Client: The target is a PTS EIIA type-1 domain-containing protein from Bacillota: MFSFKKKKPKTTILLSPVTGKCISLEEVPDEVFSTKMMGDGIAFDLTDSKVVAPADGQVTFIAETKHAIGLTLSSGMEILIHVGLDTVTLAGKGFNVLVENGQKVTAGAVLLEIDLALMAEHHLQLTTPLIVMSNDAGTLVPMALNEMVVGGETAVLTFK

The starting minibinder is: MKELVKRVRKVLKEGVIDKKIMLAVILELVDYKGVEAYELVLELYKKRIKEMEENKDNEEFLKKYNVNENLLRLTKKRKEIAEELLKRRKEEEQ

Predicted complex (target, then binder):
């Protein structure tokens, strides 16, 4: 039995957190993400250094190795942005985090910048999952699969 | 990995109610991708499910940690996926 919930979705649309090619989560070459063990979502093969907030919210998690950021969105939705694959091996090198845990952010605010040359030097894949860890907004619907998207501008997820 | 395991064992003893703690631990574990990592992820999901089920009728707990039937269902599904991935890893190491 659950109490009546007061939270309402503040947004039903998430903007792309990165600039690059939008791909389905099942296409990520990492079984932890492609099987949805971390949750449902979408992913990107990024081509630009900036990672931005996909909606208004608050930073609730920054990985110690700086390769991942979690947000609680104004709607109450919890998301994770995991930058690249196996990027924990850089131990924080190549990630310039521009926000602090607890900080309020607006859609499009830059969360971190990536040293793309360093990623290429280490032969790391830049495939970047956006995972919806929890939400009450409905069924996740991708909007821009197989399209090039612009961080902070292109809508990539809605919920019905 | 030694420090990560100590942190996970501490979280398992103290409870996994705070989603931020669980997310941090699981995120670090998934990049490790070994049998031990998946075993720890399974323990974390099992503990979280137990905590949610034990508090089903505790409205204060449910509101504080934003727990509902959908989250419980999703967590159980994620545990099942982790079990399958662990099985695959054990077979590969055989």

Consultant: All structures and binding outcomes here are computed predictions, not measurements.

Client: The first step is K20P with L23M. Binder Lys20 grazes target Thr60, and binder Leu23 rests on target Met133. If the binder carried both, would its predicted binding get stronger?

Consultant: No, it would stay about the same. Proline settles against Thr60, and methionine keeps the Met133 contact, probably because it is similarly hydrophobic. The starting design remains the current lead.

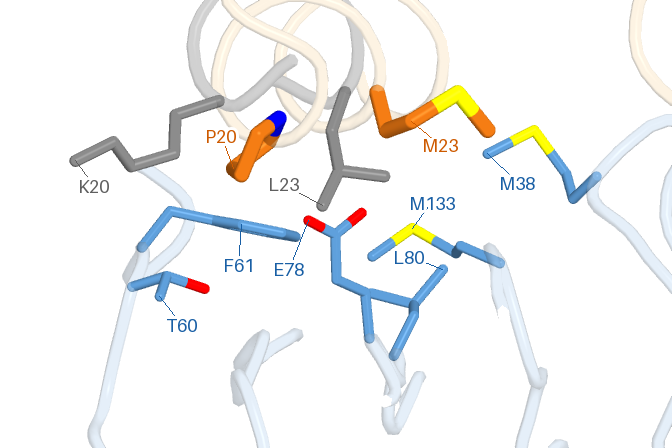
L23M and K20P near target Thr60 and Met133, with old side chains gray, new ones orange and target residues blue. Each close-up shows one of several predicted models, with close polar atoms joined by dashes; the text goes by what most predictions agree on, which may be fewer bonds.

Client: Binder Arg78 lies against target Met38 and hydrogen-bonds to the Met133 backbone, while binder Leu85 touches target Glu31. Does binding survive R78L and L85R intact?

Consultant: No, it is predicted to weaken greatly, and no reliable bound arrangement emerges. Leucine's side chain cannot make arginine's hydrogen bond, which may matter, though either mutation could be responsible.

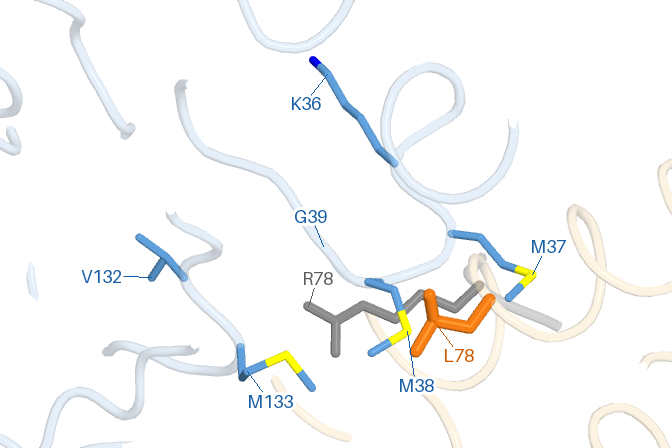
R78L overlaid on the current lead's pose, near target Met37, Met38 and Met133.

Client: Binder Lys33 forms salt bridges with target Asp30 and Asp86. Binder Tyr38 hydrogen-bonds to target Glu31 and touches Val32. What's the binding outcome of K33Q with Y38L?

Consultant: A predicted reduction. Glutamine hydrogen-bonds to Asp30 and touches Val32, while leucine sits against target Met37. Giving up two salt bridges and the Glu31 bond probably suits this acidic patch poorly.

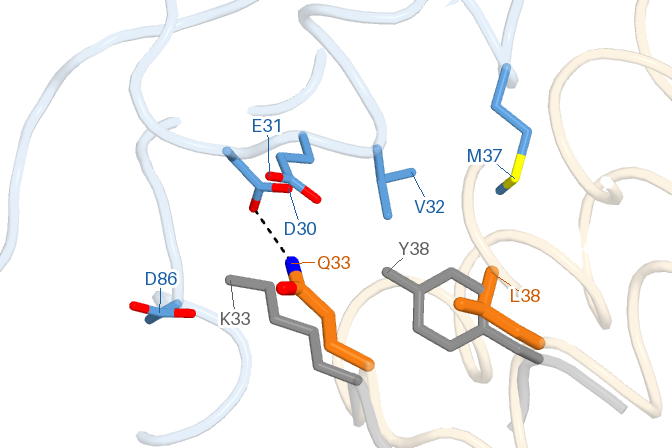
K33Q and Y38L beside target Asp30, Glu31, Val32, Met37 and Asp86.

Client: Binder Leu23 meets target Met133, and binder Ile81 meets target Thr35 and Met37. Is binding worse or better with L23F and I81V?

Consultant: Worse, as modelled. Both new residues keep those partners, so the contacts don't explain the drop. Phenylalanine's bulk or valine's shorter reach might fit less well.

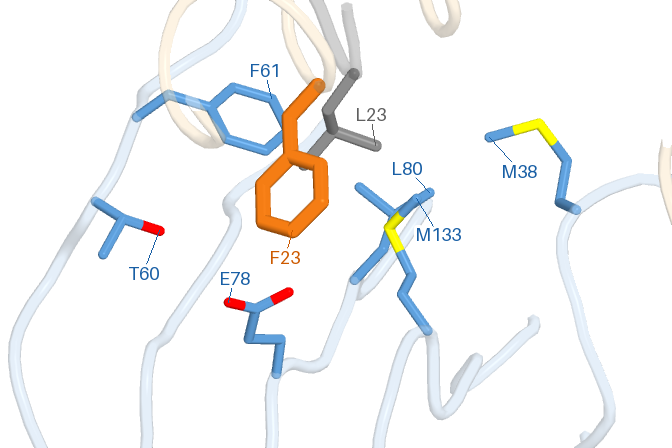
L23F among target Phe61, Leu80 and Met133.

Client: Binder Ile26 rests on target Met38, and binder Tyr38 contacts target Glu31 and Val32. If the binder carried I26L and Y38K, would binding get stronger?

Consultant: Yes, it is predicted to strengthen, and this becomes the current lead. Leucine keeps the Met38 contact, and lysine forms a salt bridge with Glu31, although binder Asp31 loses its hydrogen bonds to target His67 and His82. The charge pairing or leucine's shape may help; this step cannot separate them.

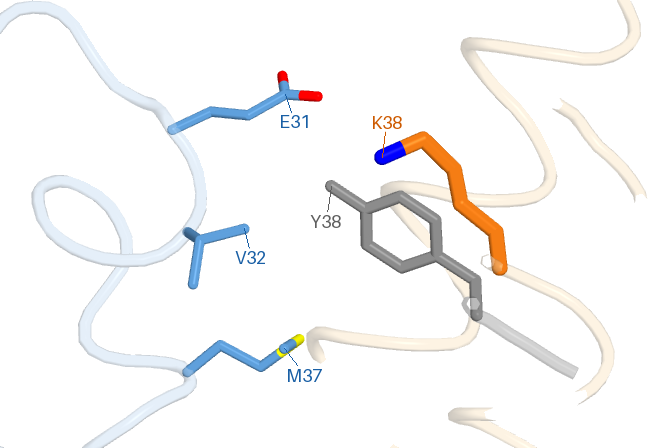
Y38K near target Glu31, Val32 and Met37.

Client: Binder Leu26 now lies against target Met38, and binder Leu85 against target Glu31. Does binding survive L26A and L85T intact?

Consultant: No, predicted binding weakens. Alanine hardly reaches Met38, and threonine contacts target Met37. Binder Asp31 regains its histidine bonds, but that apparently cannot make up for shrinking two hydrophobic side chains.

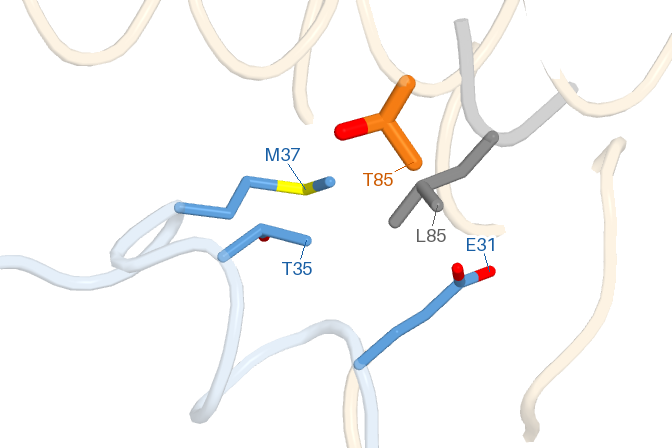
L85T beside target Glu31, Thr35 and Met37.

Client: Binder Leu27 sits against target Phe61 and Leu80, while binder Arg88 only brushes target Glu31. What's the binding outcome of L27G with R88K?

Consultant: A large predicted improvement, making this the current lead. Glycine makes little contact, while lysine lies against Glu31 and forms a salt bridge. The binder shifts, and its Leu23, Leu26 and Glu28 gain contacts with target Gly70, Met133 and Phe61, respectively. Removing a side chain may let the binder's second helix settle better against the target's strands, though the salt bridge could share the credit.

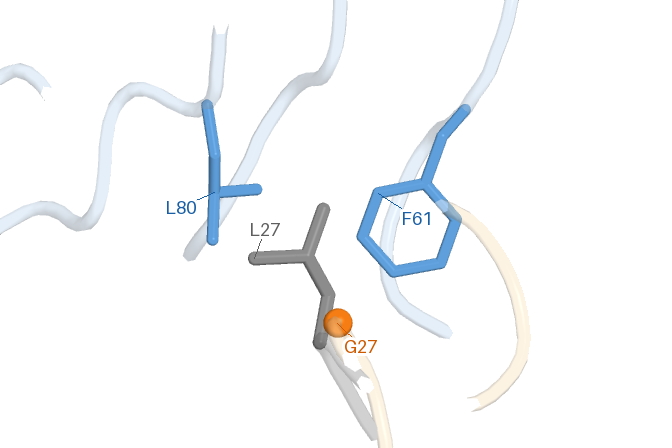
L27G near target Phe61 and Leu80, with the previous binder overlaid on the new pose.

Client: Binder Ala24 now skims target Phe61, and binder Gly27 skims target Met38, Phe61 and Leu80. Is binding worse or better with A24R and G27D?

Consultant: Far worse in the prediction, with no dependable pose from which to read contacts. Larger, charged side chains plausibly crowd this hydrophobic surface, where burying a charge is costly.

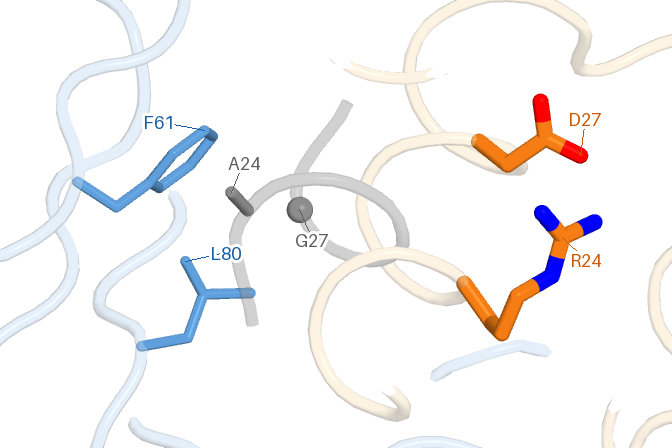
G27D and A24R overlaid on the current lead's pose, near target Phe61 and Leu80.

Client: Binder Leu23 nestles among target Phe61, Gly70, Leu80 and Met133. In the current lead, binder Asp31 hydrogen-bonds to target His67 and His82 and touches Val88. Would L23I with D31G make binding stronger?

Consultant: No, it is expected to weaken instead. Isoleucine keeps Phe61 and Met133 but trades Gly70 and Leu80 for target Glu78. Glycine loses both hydrogen bonds and scarcely reaches Val88. Poorer packing and lost polar bonds may both contribute.

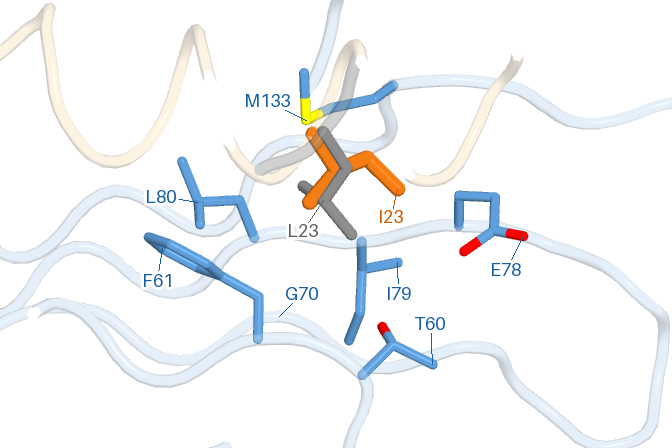
L23I among target Phe61, Gly70, Glu78, Leu80 and Met133.

Client: Binder Val30 contacts target Val32, Phe33 and Met38, and binder Tyr45 hydrogen-bonds to the backbone of target Met37. Does binding survive V30I and Y45A intact?

Consultant: No, it weakens in the model. Isoleucine keeps Phe33 and Met38 but loses Val32, and alanine has no stable contact. Binder Glu28 also loses its bond to the backbone of target Glu64. The missing backbone bonds are a plausible cause, though neither mutation is tested alone.

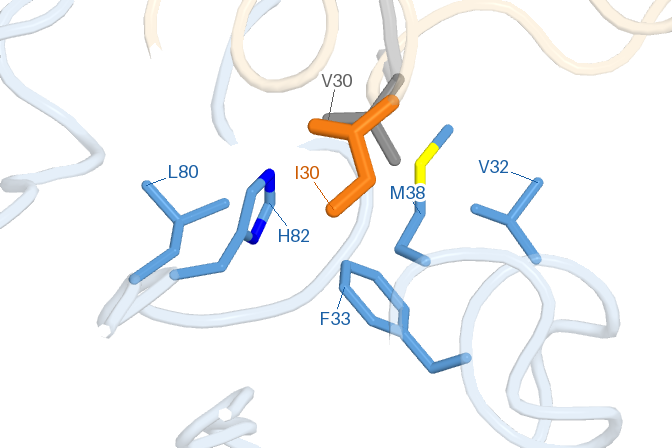
V30I beside target Val32, Phe33 and Met38.

Client: Binder Val30 has those same three partners, while binder Arg78 touches target Met37 and Met38 and bonds to the Met133 backbone. What's the binding outcome of V30Y with R78H?

Consultant: A large predicted reduction. Tyrosine keeps valine's partners and adds a hydrogen bond to target His82, but the new histidine retains only Met37. Binder Leu26 also loses target Met38. Both steps replacing Arg78 fare very badly, suggesting that its reach matters, although tyrosine's bulk could also hurt.

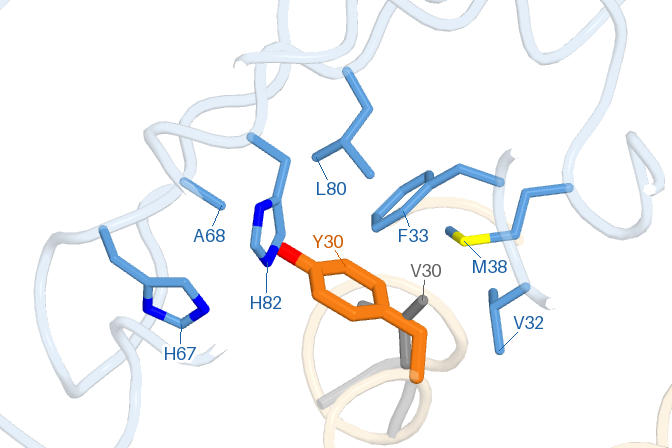
V30Y among target Val32, Phe33, Met38 and His82.

Client: Binder Leu26 touches target Met38 and Met133, while binder Lys38 now only grazes target Val32. Is binding worse or better with L26F and K38I?

Consultant: Worse, by prediction. Phenylalanine keeps both methionines, isoleucine just brushes target Met37, and binder Leu23 loses target Gly70. The ring may disturb nearby packing, or removing a positive charge near the acidic patch may be costly.

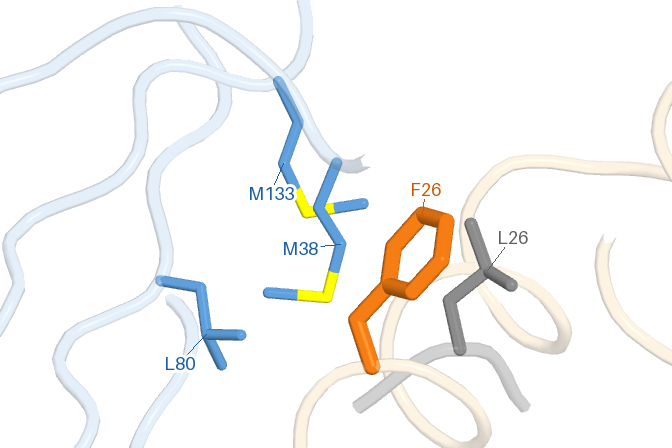
L26F near target Met38, Leu80 and Met133.

Client: Binder Lys19 leans on target Glu78, and binder Lys88 forms a salt bridge with target Glu31. If the binder carried K19G and K88R, would binding get stronger?

Consultant: No, computed binding would stay about the same, so the current lead stands. Glycine nearly loses Glu78, while arginine preserves the salt bridge. This suggests that Lys19 contributes little and either positive residue can serve at binder position 88.

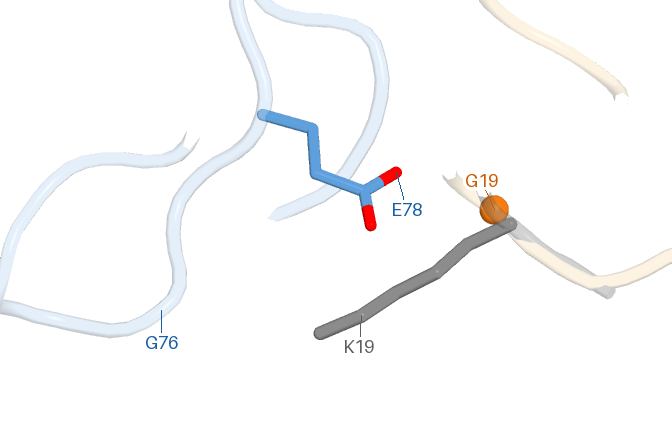
K19G beside target Gly76 and Glu78.

Client: Binder Asn68, in a loop, hardly contacts target Asp136, and binder Ile81 rests on target Thr35 and Met37. Does binding survive N68Y and I81Y intact?

Consultant: No, it is predicted to weaken. Binder Tyr68 lies against Asp136, and binder Tyr81 keeps Met37 but swaps Thr35 for target Lys36. Binder Glu28 loses its contacts with target Ala63 and Glu64, so the added bulk may unsettle the fit elsewhere.

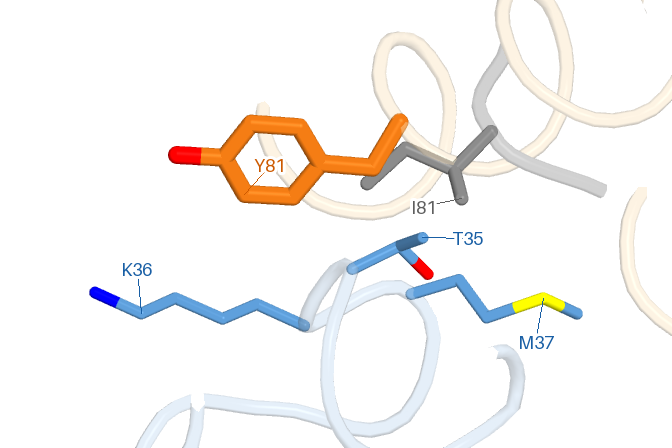
I81Y near target Thr35, Lys36 and Met37.

Client: Binder Leu26 contacts target Met38 and Met133. Binder Glu28 touches target Phe61 and Ala63 and hydrogen-bonds to the Glu64 backbone, despite their like charges. What's the binding outcome of L26A with E28L?

Consultant: A large reduction in predicted binding. Alanine keeps only Met133, and the new leucine merely skims Phe61. Lost packing and the lost hydrogen bond seem to outweigh any relief from charge repulsion.

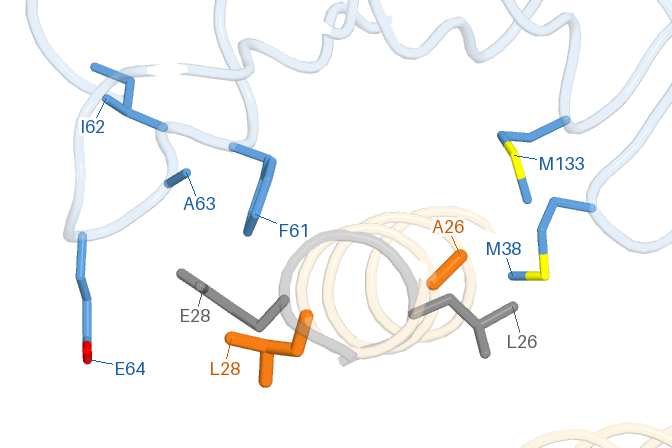
E28L and L26A near target Met38, Phe61, Ala63, Glu64 and Met133.

Client: Which design ranks best overall?

Consultant: The one carrying I26L, L27G, Y38K and R88K, predicted to bind far better than the start, with a confidently modelled interface: MKELVKRVRKVLKEGVIDKKIMLAVLGELVDYKGVEAKELVLELYKKRIKEMEENKDNEEFLKKYNVNENLLRLTKKRKEIAEELLKKRKEEEQ

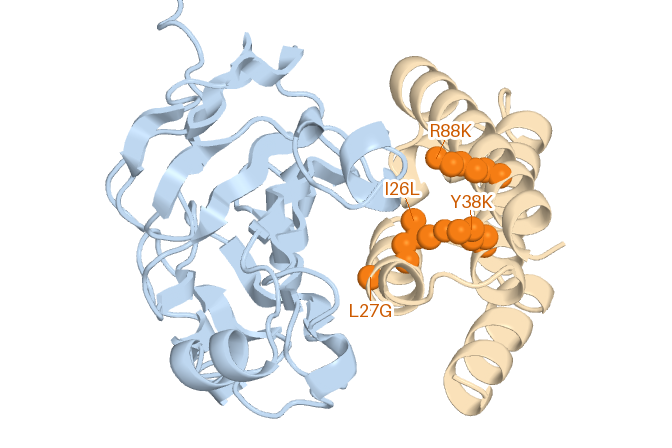
The final complex, with the target pale blue, the binder pale orange and side chains that differ from the start as orange spheres.

Client: What does this target want from a binder?

Consultant: The mutations come in pairs, so individual preferences are inferences. On the binder's second helix, the predictions favor medium hydrophobic residues, Leu23, Leu26 and Val30, against the target surface formed by Phe33, Met38, Phe61, Leu80 and Met133, with binder Gly27 leaving room. They also favor hydrogen bonds from binder Asp31 to target His67 and His82, and from binder Glu28, Tyr45 and Arg78 to the target backbone at Glu64, Met37 and Met133, respectively.

Hydrophobic binder Ile81 and Leu85 cover target Met37, while positive residues at binder positions 33, 88 and perhaps 38 suit target Asp30 and Glu31. The predictions argue against bulky or charged residues at binder positions 24 and 27, aromatic rings at 23, 26, 30 and 81, shrinking Leu26, and giving up the side chains that bond to the target's backbone.